The target is the Trm112p-like protein from Sar.

Target sequence: MRLLTHNLLMCNRKQCTGGFPLRIVLDTDIDKDAQSVEESEFRPEFIQHLLPKLDWEALYKTAQELNLSPGVPPSYSEEDKKDENFLRAVHDVVMDVHILEGKLVCPNCNREYPVSKGIPNMLLTNDEV

Starting binder sequence: PPFFSRNRKAQRILQPALSKLDALFFFLAEEGGEEAEKILEELTEEEQEAFLEFFEEFLDFLQ

Here is the predicted structure of the unmutated complex.
């Protein structure tokens, strides 16, 4: 799961309110890579169009929790949107950082959503729907 | 606000396609329009509608 995808997800339970952002808990099993960096081509125009779709506060908080802070400031300006160094830093976090093994935990209701092989399972059971 | 905070139905619809959504954004960013179109065609009509509600402008990167 790219951090871009994480920024899009919220708690899927119908009665849950404020279930965003989901807290990332990495699997610390030594036989698994829980987080990876997979470098991809930087396209500044794509990142510029992506910026208004991101929940920036959630991305900043998540980046801090993952020790990715230098790339994601708490806010950005119109000048930053034209700065290729800023756009590259955003790209490196949202496109290239992957969560492979662990869980996403709702901050409101504590529902846990597993992440396995880079795929979050947001499906509810029949008795949860 | 996040895309799914305003449309929980969309998140439930897109759950089976989450790995495809990651690949879709990758190919859109990398100018892989043919690969991105293949992924869009593999989505159900309901999944496509849920994706396009907020990401229609990214289809311009298919060209």
């Amino acid at each position: 799961m790219r951090l871009l995808t994480h920024n899009l997800l919220m708690c899927n339970r119908k009665q849950c309110t404020g279930g965003f952002p989901l807290r990332i808990v990495l699997d610390t099993d030594i036989d698994k890579d829980a987080q990876s960096v997979e470098e991809s081509e930087f396209r500044p125009e794509f990142i510029q169009h992506l910026l208004p779709k991101l929940d920036w506060e959630a991305l900043y908080k998540t980046a801090q929790e993952l020790n990715l802070s230098p790339g994601v400031p708490p806010s950005y300006s119109e000048e930053d949107k034209k700065d290729e160094n800023f756009l590259r830093a955003v790209h490196d976090v949202v496109m290239d950082v992957h969560i492979l093994e662990g869980k996403l935990v709702c901050p409101n209701c504590n529902r846990e959503y597993p992440v396995s092989k880079g795929i979050p399972n947001m499906l509810l059971t029949n008795d949860e729907v | 606000p996040p895309f799914f905070s305003r449309n929980r139905k969309a998140q439930r619809i897109l759950q089976p396609a989450l790995s495809k959504l990651d690949a879709l954004f990758f190919f859109l960013a990398e100018e892989g329009g043919e690969e991105a179109e293949k992924i869009l065609e593999e989505l159900t009509e309901e999944e496509q509608e849920a994706f396009l509600e907020f990401f229609e402008e990214f289809l311009d990167f298919l060209q």

All structures and binding outcomes here are computed, and none has been tested by experiment.

The first trial changes the binder's Ser19 to Arg and Ala29 to Tyr, residues that touch the target's Ile119 and Phe46 respectively. With these replacements, predicted affinity falls. No reliable binding mode emerges, perhaps because one or both sites lack room for a large side chain. The starting design remains the parent sequence.

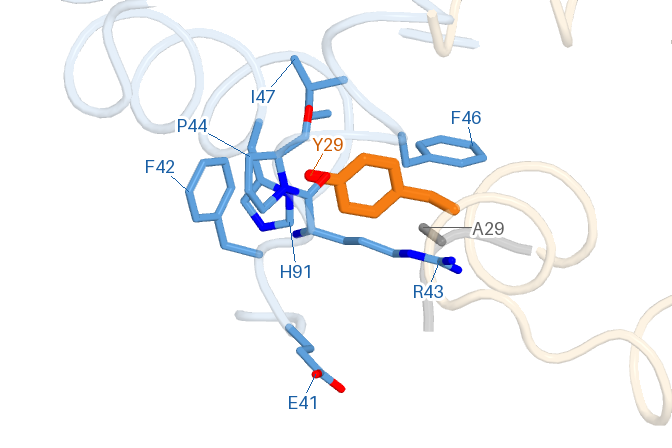
Ala29 to Tyr is overlaid on the earlier pose near target Arg43 and Phe46, with the old side chain gray, the new one orange and target residues blue. Dashes in these pictures mark polar contacts in a single prediction; the description keeps to bonds found in a majority of the models.

Next come Leu18 to Asn and Ala23 to Gln in the binder's second helix. Leu18 rests on the target's Pro120, while Ala23 grazes its Arg2. When these enter the parent sequence, predicted binding weakens. The complex becomes uncertain, possibly because a polar amide is a poor partner for the proline ring.

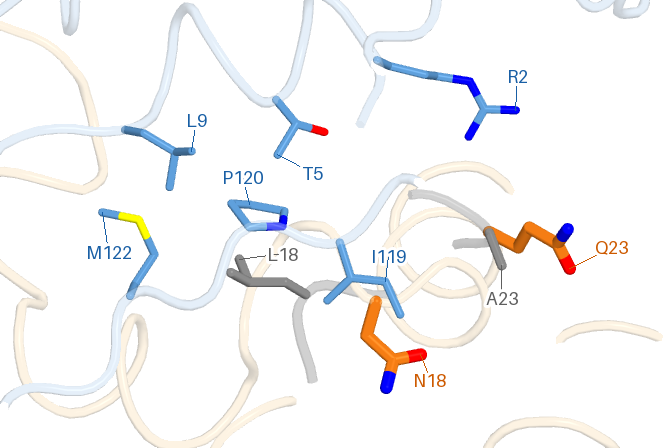
Leu18 to Asn and Ala23 to Gln are shown with target Arg2, Thr5, Leu9 and Pro120.

A binder loop receives Glu31 to Gly and Gly32 to Asp. Glu31 forms a salt bridge with the target's Arg43, and Gly32 has no lasting contact. If both are introduced, binding is expected to improve. Gly31 only brushes Arg43 and Asp32 finds no steady partner, so the contacts do not explain the gain. This variant becomes the parent sequence.

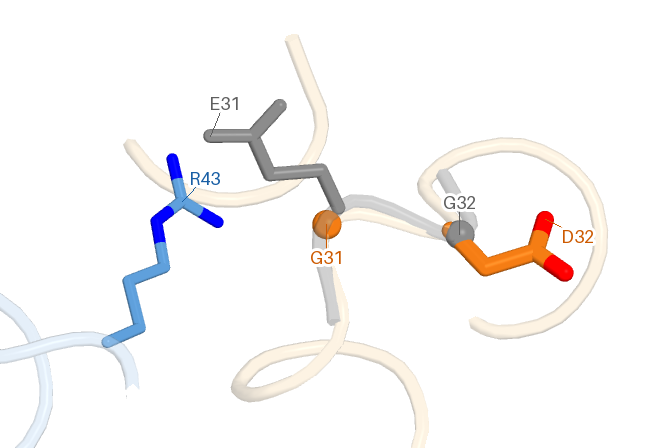
Glu31 to Gly and Gly32 to Asp are shown with target Arg43.

The binder's fourth helix takes Phe58 to Gln and Phe61 to Gln. Both rings lie against the target's Phe46 and His49, and Phe58 also reaches Leu50 and Lys53. With the two glutamines, predicted affinity falls sharply. The binder has no dependable placement, probably because polar groups cannot replace the hydrophobic cover over this target helix.

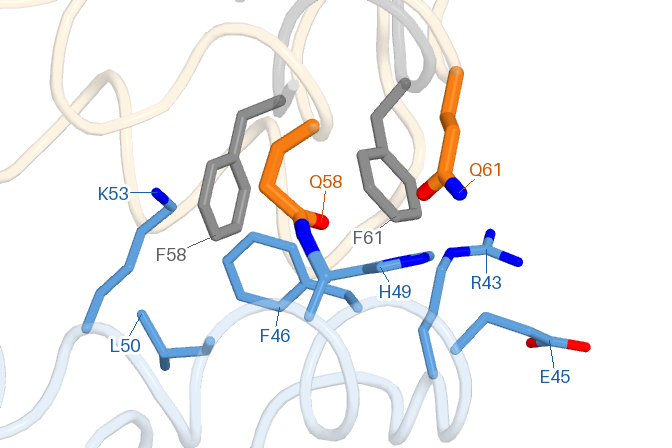
Phe58 to Gln and Phe61 to Gln are shown with target Phe46, His49, Leu50 and Lys53.

The next trial pairs binder Phe4 to Trp with Asp22 to Asn. Phe4 touches the target's Leu8, while Asp22 forms a salt bridge with Arg2 and a hydrogen bond with Thr5. When the pair is introduced, predicted binding is greatly weakened. No clear pose remains. Asparagine keeps the shape of aspartate but lacks its charge, making the salt bridge a likely casualty.

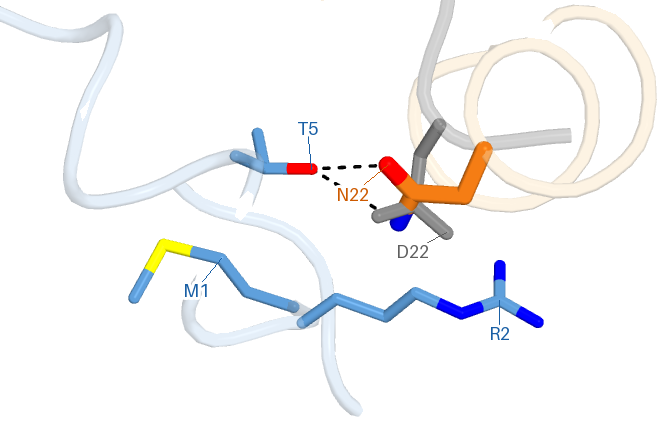
Asp22 to Asn is shown with target Met1, Arg2 and Thr5.

Leu28 to Ala and Ala29 to Asp alter two binder residues that touch the target's Phe46, and Leu28 also makes a backbone hydrogen bond to Arg43. If both are made, binding is expected to weaken greatly. The arrangement is unresolved. Trimming the leucine removes nonpolar surface, and aspartate may be costly to bury beside an aromatic ring.

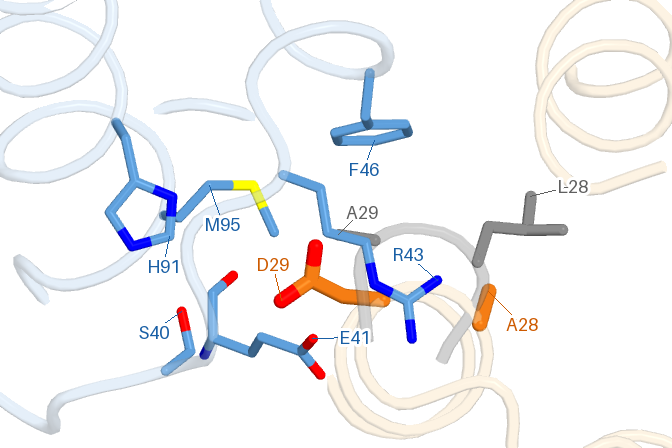
Leu28 to Ala and Ala29 to Asp are shown with target Glu41, Arg43 and Phe46.

Binder Gln11 to Glu is combined with Ala29 to Glu. Gln11 hydrogen-bonds to the backbone of the target's Met10, and Ala29 meets Phe46. With these replacements, computed affinity drops steeply. There is no trustworthy pose. Glutamate lacks glutamine's hydrogen-bond donor, and at position 29 it may crowd Phe46 or repel the target's Glu41.

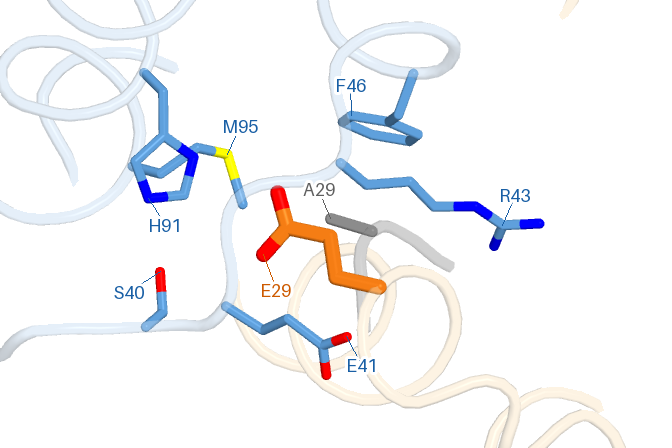
Ala29 to Glu is overlaid on the earlier pose near target Glu41, Arg43 and Phe46.

The binder's first helix receives Arg8 to Phe and Arg12 to Trp. Between them, these arginines hydrogen-bond to the backbone of the target's Cys11, Asn12 and Arg13, and touch Met10 and Lys14. When the aromatics are introduced, predicted binding is much weaker. The binder's position is uncertain, plausibly because rigid rings cannot reproduce flexible polar contacts with this loop.

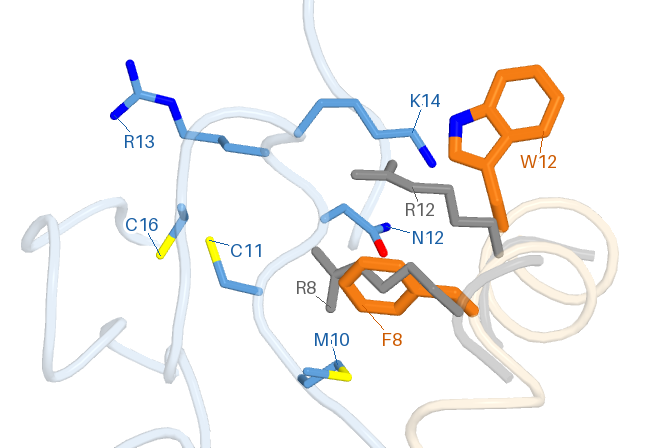
Arg8 to Phe and Arg12 to Trp are shown with the target loop from Met10 to Lys14.

Binder Phe4 to Trp returns, now with Ala29 to Gly, at the contacts with the target's Leu8 and Phe46 respectively. If this pair is introduced, binding is expected to improve. Trp4 keeps the Leu8 contact, which the binder's Pro2 joins, and Gly29 only skims Glu41, Arg43 and Phe46. Both replacements are carried forward. Position 29 seems to favor smallness, and the tolerance of Trp4 points to Asn22 as the earlier liability.

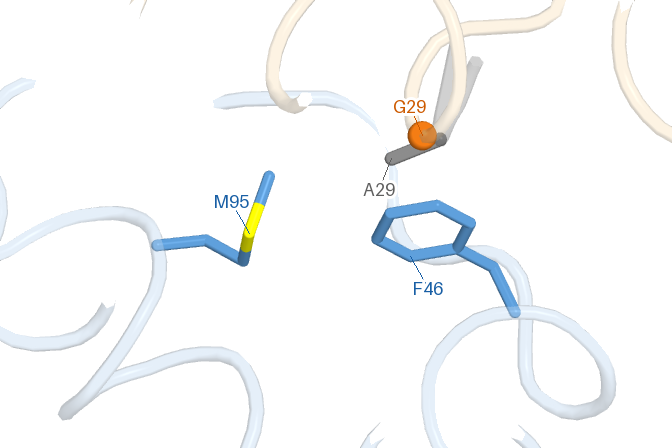
Ala29 to Gly is shown with target Phe46 and Met95.

Next are binder Gln11 to Thr, Leu18 to Phe and Glu57 to Leu. Gln11 hydrogen-bonds to the target's Cys11 backbone and Asn12, Leu18 touches Thr5, Leu9 and Pro120, and Glu57 pairs with Lys53. With all three, predicted affinity falls sharply. Phe18 adds Met122 and Leu57 adds His49 and Leu50, but the salt bridge goes, as do hydrogen bonds from position 11 and the binder's Gln15. The extra packing apparently cannot repay these losses.

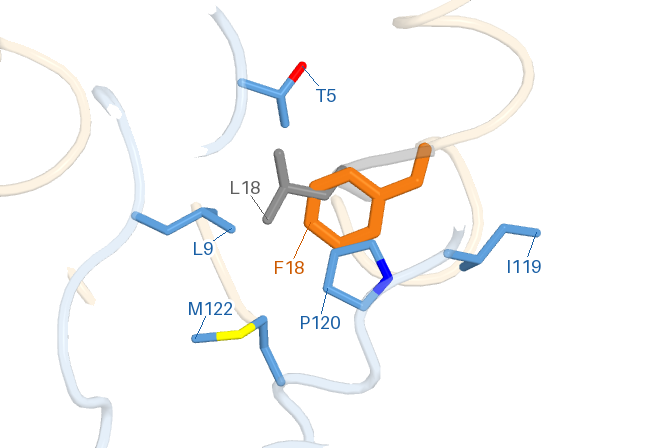
Leu18 to Phe is shown with target Thr5, Leu9, Pro120 and Met122.

The binder then takes Gln15 to His, Leu18 to Ser and Phe54 to Trp. Gln15 hydrogen-bonds to the target's Met10 backbone and Asn12, Leu18 lies by Leu9 and Pro120, and Phe54 makes a backbone hydrogen bond to Lys53. When these are introduced, predicted binding is greatly weakened. No credible complex results. Histidine may miss glutamine's partners, and serine may be too polar for its site.

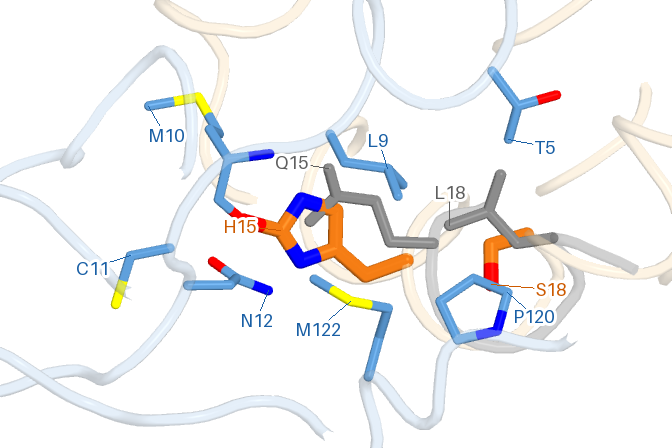
Gln15 to His and Leu18 to Ser are shown with target Leu9, Met10, Asn12 and Pro120.

Binder Ser5 to Arg accompanies Phe58 to Leu. Ser5 touches the target's Met10, and Phe58 spans Phe46, His49, Leu50 and Lys53. If both are made, binding is expected to be far weaker. Leu58 keeps all but Lys53, whereas Arg5 turns to Phe20 and Asp55, and the binder's Pro2 and Phe3 lose contacts. The long arginine may be dislodging the binder's N-terminal loop.

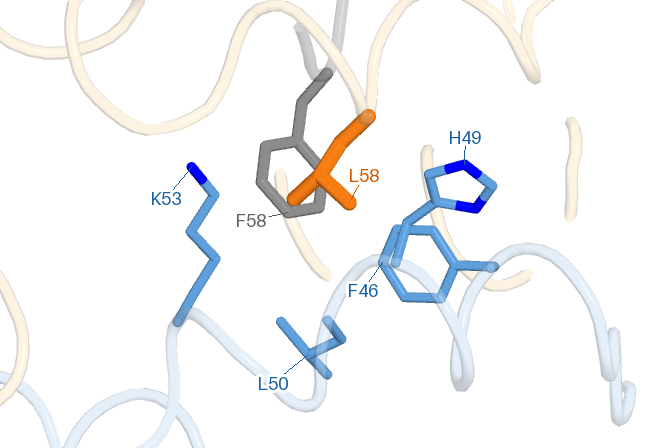
Phe58 to Leu is shown with target Phe46, His49, Leu50 and Lys53.

Asp22 to Trp and Phe25 to Met change the binder where it meets the target's Arg2 and Thr5, and Leu4, respectively. With this pair, computed affinity drops steeply. The pose shifts: Trp22 reaches Leu4 and Leu8 and still bonds to Thr5, but leaves Arg2, while Met25 has no steady contact. This again suggests that the acid at position 22 anchors the helix.

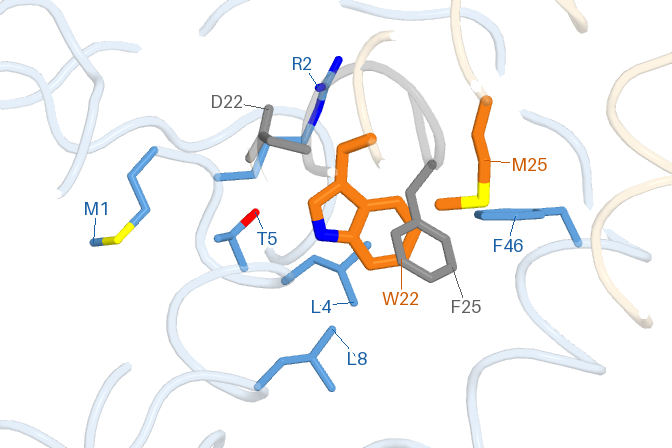
Asp22 to Trp and Phe25 to Met are shown with target Arg2, Leu4, Thr5 and Leu8.

Binder Arg12 to Leu is tried with Gly29 to Asp. Arg12 lightly touches the target's Asn12, and Gly29 skims Glu41, Arg43 and Phe46. When these enter the parent sequence, predicted binding is much weaker. The pose cannot be established. The result fits the other acids tried at position 29, though each came with a second replacement.

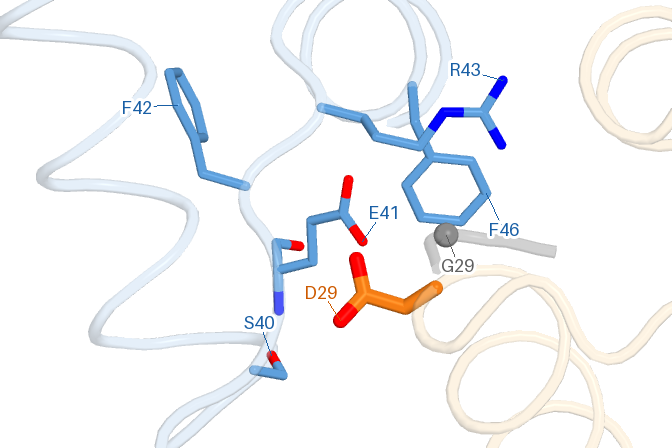
Gly29 to Asp is overlaid on the earlier pose near target Glu41, Arg43 and Phe46.

Binder Leu18 to Ala is paired with Phe58 to Leu. Leu18 touches the target's Thr5, Leu9 and Pro120, and Phe58 covers the helix from Phe46 to Lys53. If both are introduced, binding is expected to improve greatly. Ala18 only grazes its neighbors and Leu58 retains just Lys53, but the binder's Trp4 gains a hydrogen bond to the Leu8 backbone, and its Pro2 and Arg8 reach Met10. Smaller nonpolar side chains may let the binder settle better. Both are kept, and Arg5 now looks the likelier cause of the earlier loss with Leu58.

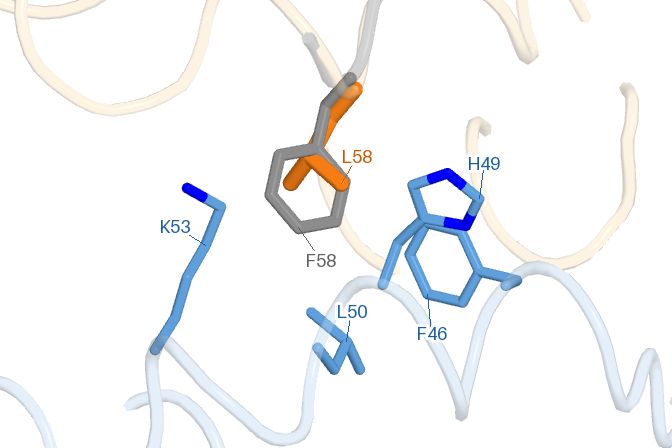
Phe58 to Leu is shown with target Phe46, His49, Leu50 and Lys53.

The next trial makes binder Pro1 to Tyr, Gln11 to Ile and Phe54 to Asp. Pro1 brushes the target's Phe20 and Asp55, Gln11 touches Met10, and the Phe54 backbone bonds to Lys53. With these replacements, predicted affinity falls sharply. Tyr1 finds no lasting partner, Ile11 adds Leu8, and Asp54 keeps the backbone bond. The binder's Pro2 loses Leu8 and Met10, and Trp4 loses its hydrogen bond, suggesting a disturbed N-terminal loop.

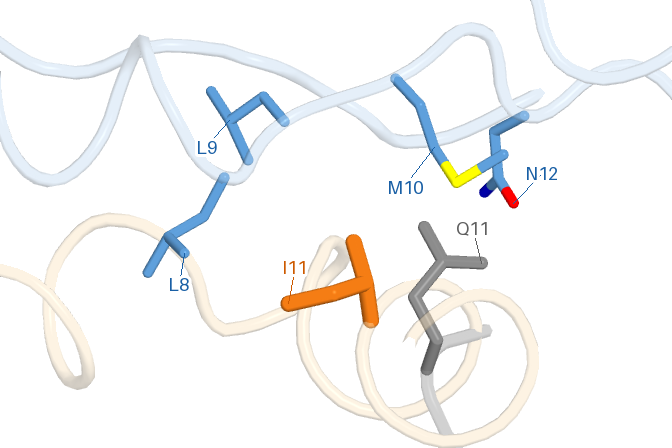
Gln11 to Ile is shown with target Leu8, Leu9, Met10 and Asn12.

Binder Ala17 to His, Ser19 to Gly and Leu59 to Val follow. Only Ser19 has a steady contact, with the target's Ile119. When these are introduced, predicted binding improves. His17 and Val59 make no lasting contact and Gly19 only a slight one, but the binder's Leu58 regains Phe46 and His49, and its Arg8 bonds to Asn12. The benefit is probably indirect, and all three are kept.

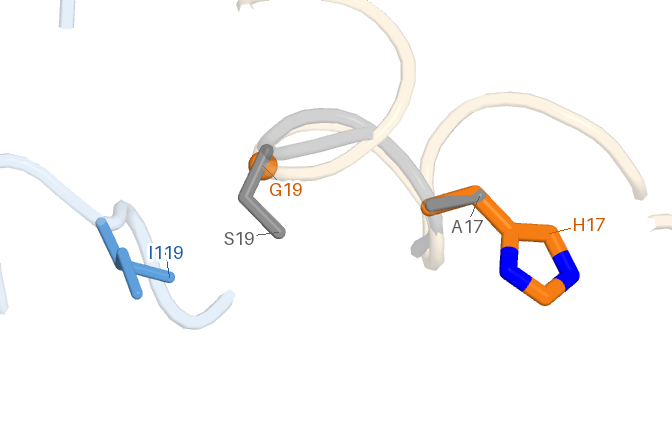
Ser19 to Gly and Ala17 to His are shown with target Ile119.

This variant is the best overall, with a confidently modelled interface and far better predicted binding than the start.

Final binder sequence: PPFWSRNRKAQRILQPHAGKLDALFFFLGEGDGEEAEKILEELTEEEQEAFLEFFEELVDFLQ

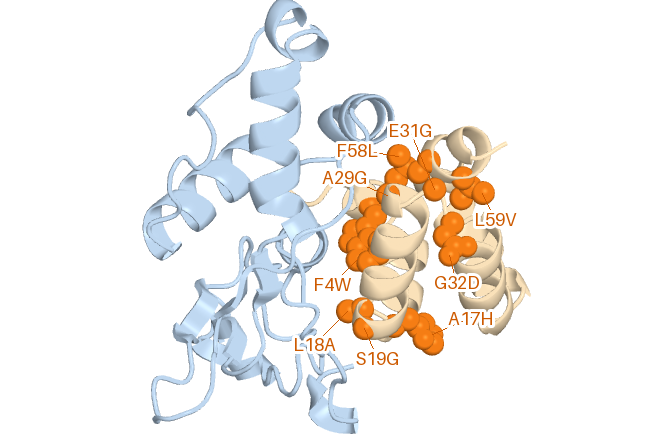
The final complex is shown with the target pale blue, the binder pale orange and side chains that differ from the start as orange spheres.

The predictions favor a binder that covers two hydrophobic patches. Binder Pro2, Trp4, Phe25 and Phe55 gather around the target's Leu8, while Leu28, Leu58 and Phe61 cover its Phe46 and the adjoining helix. Polar residues complete the interface: an acid at binder position 22 for the target's Arg2 and Thr5, Glu57 for its Lys53, and Arg8, Gln11 and Gln15 for its loop at Met10 and Asn12.

Small side chains are favored at binder positions 18, 19 and 29, with alanine at the first and glycine at the others. The predictions argue against acids or bulk at 29, polar or aromatic residues at 18, arginine at 5, glutamines at 58 and 61, and trading the polar anchors for hydrophobic groups. Because every trial combines replacements, each single-position preference remains an inference.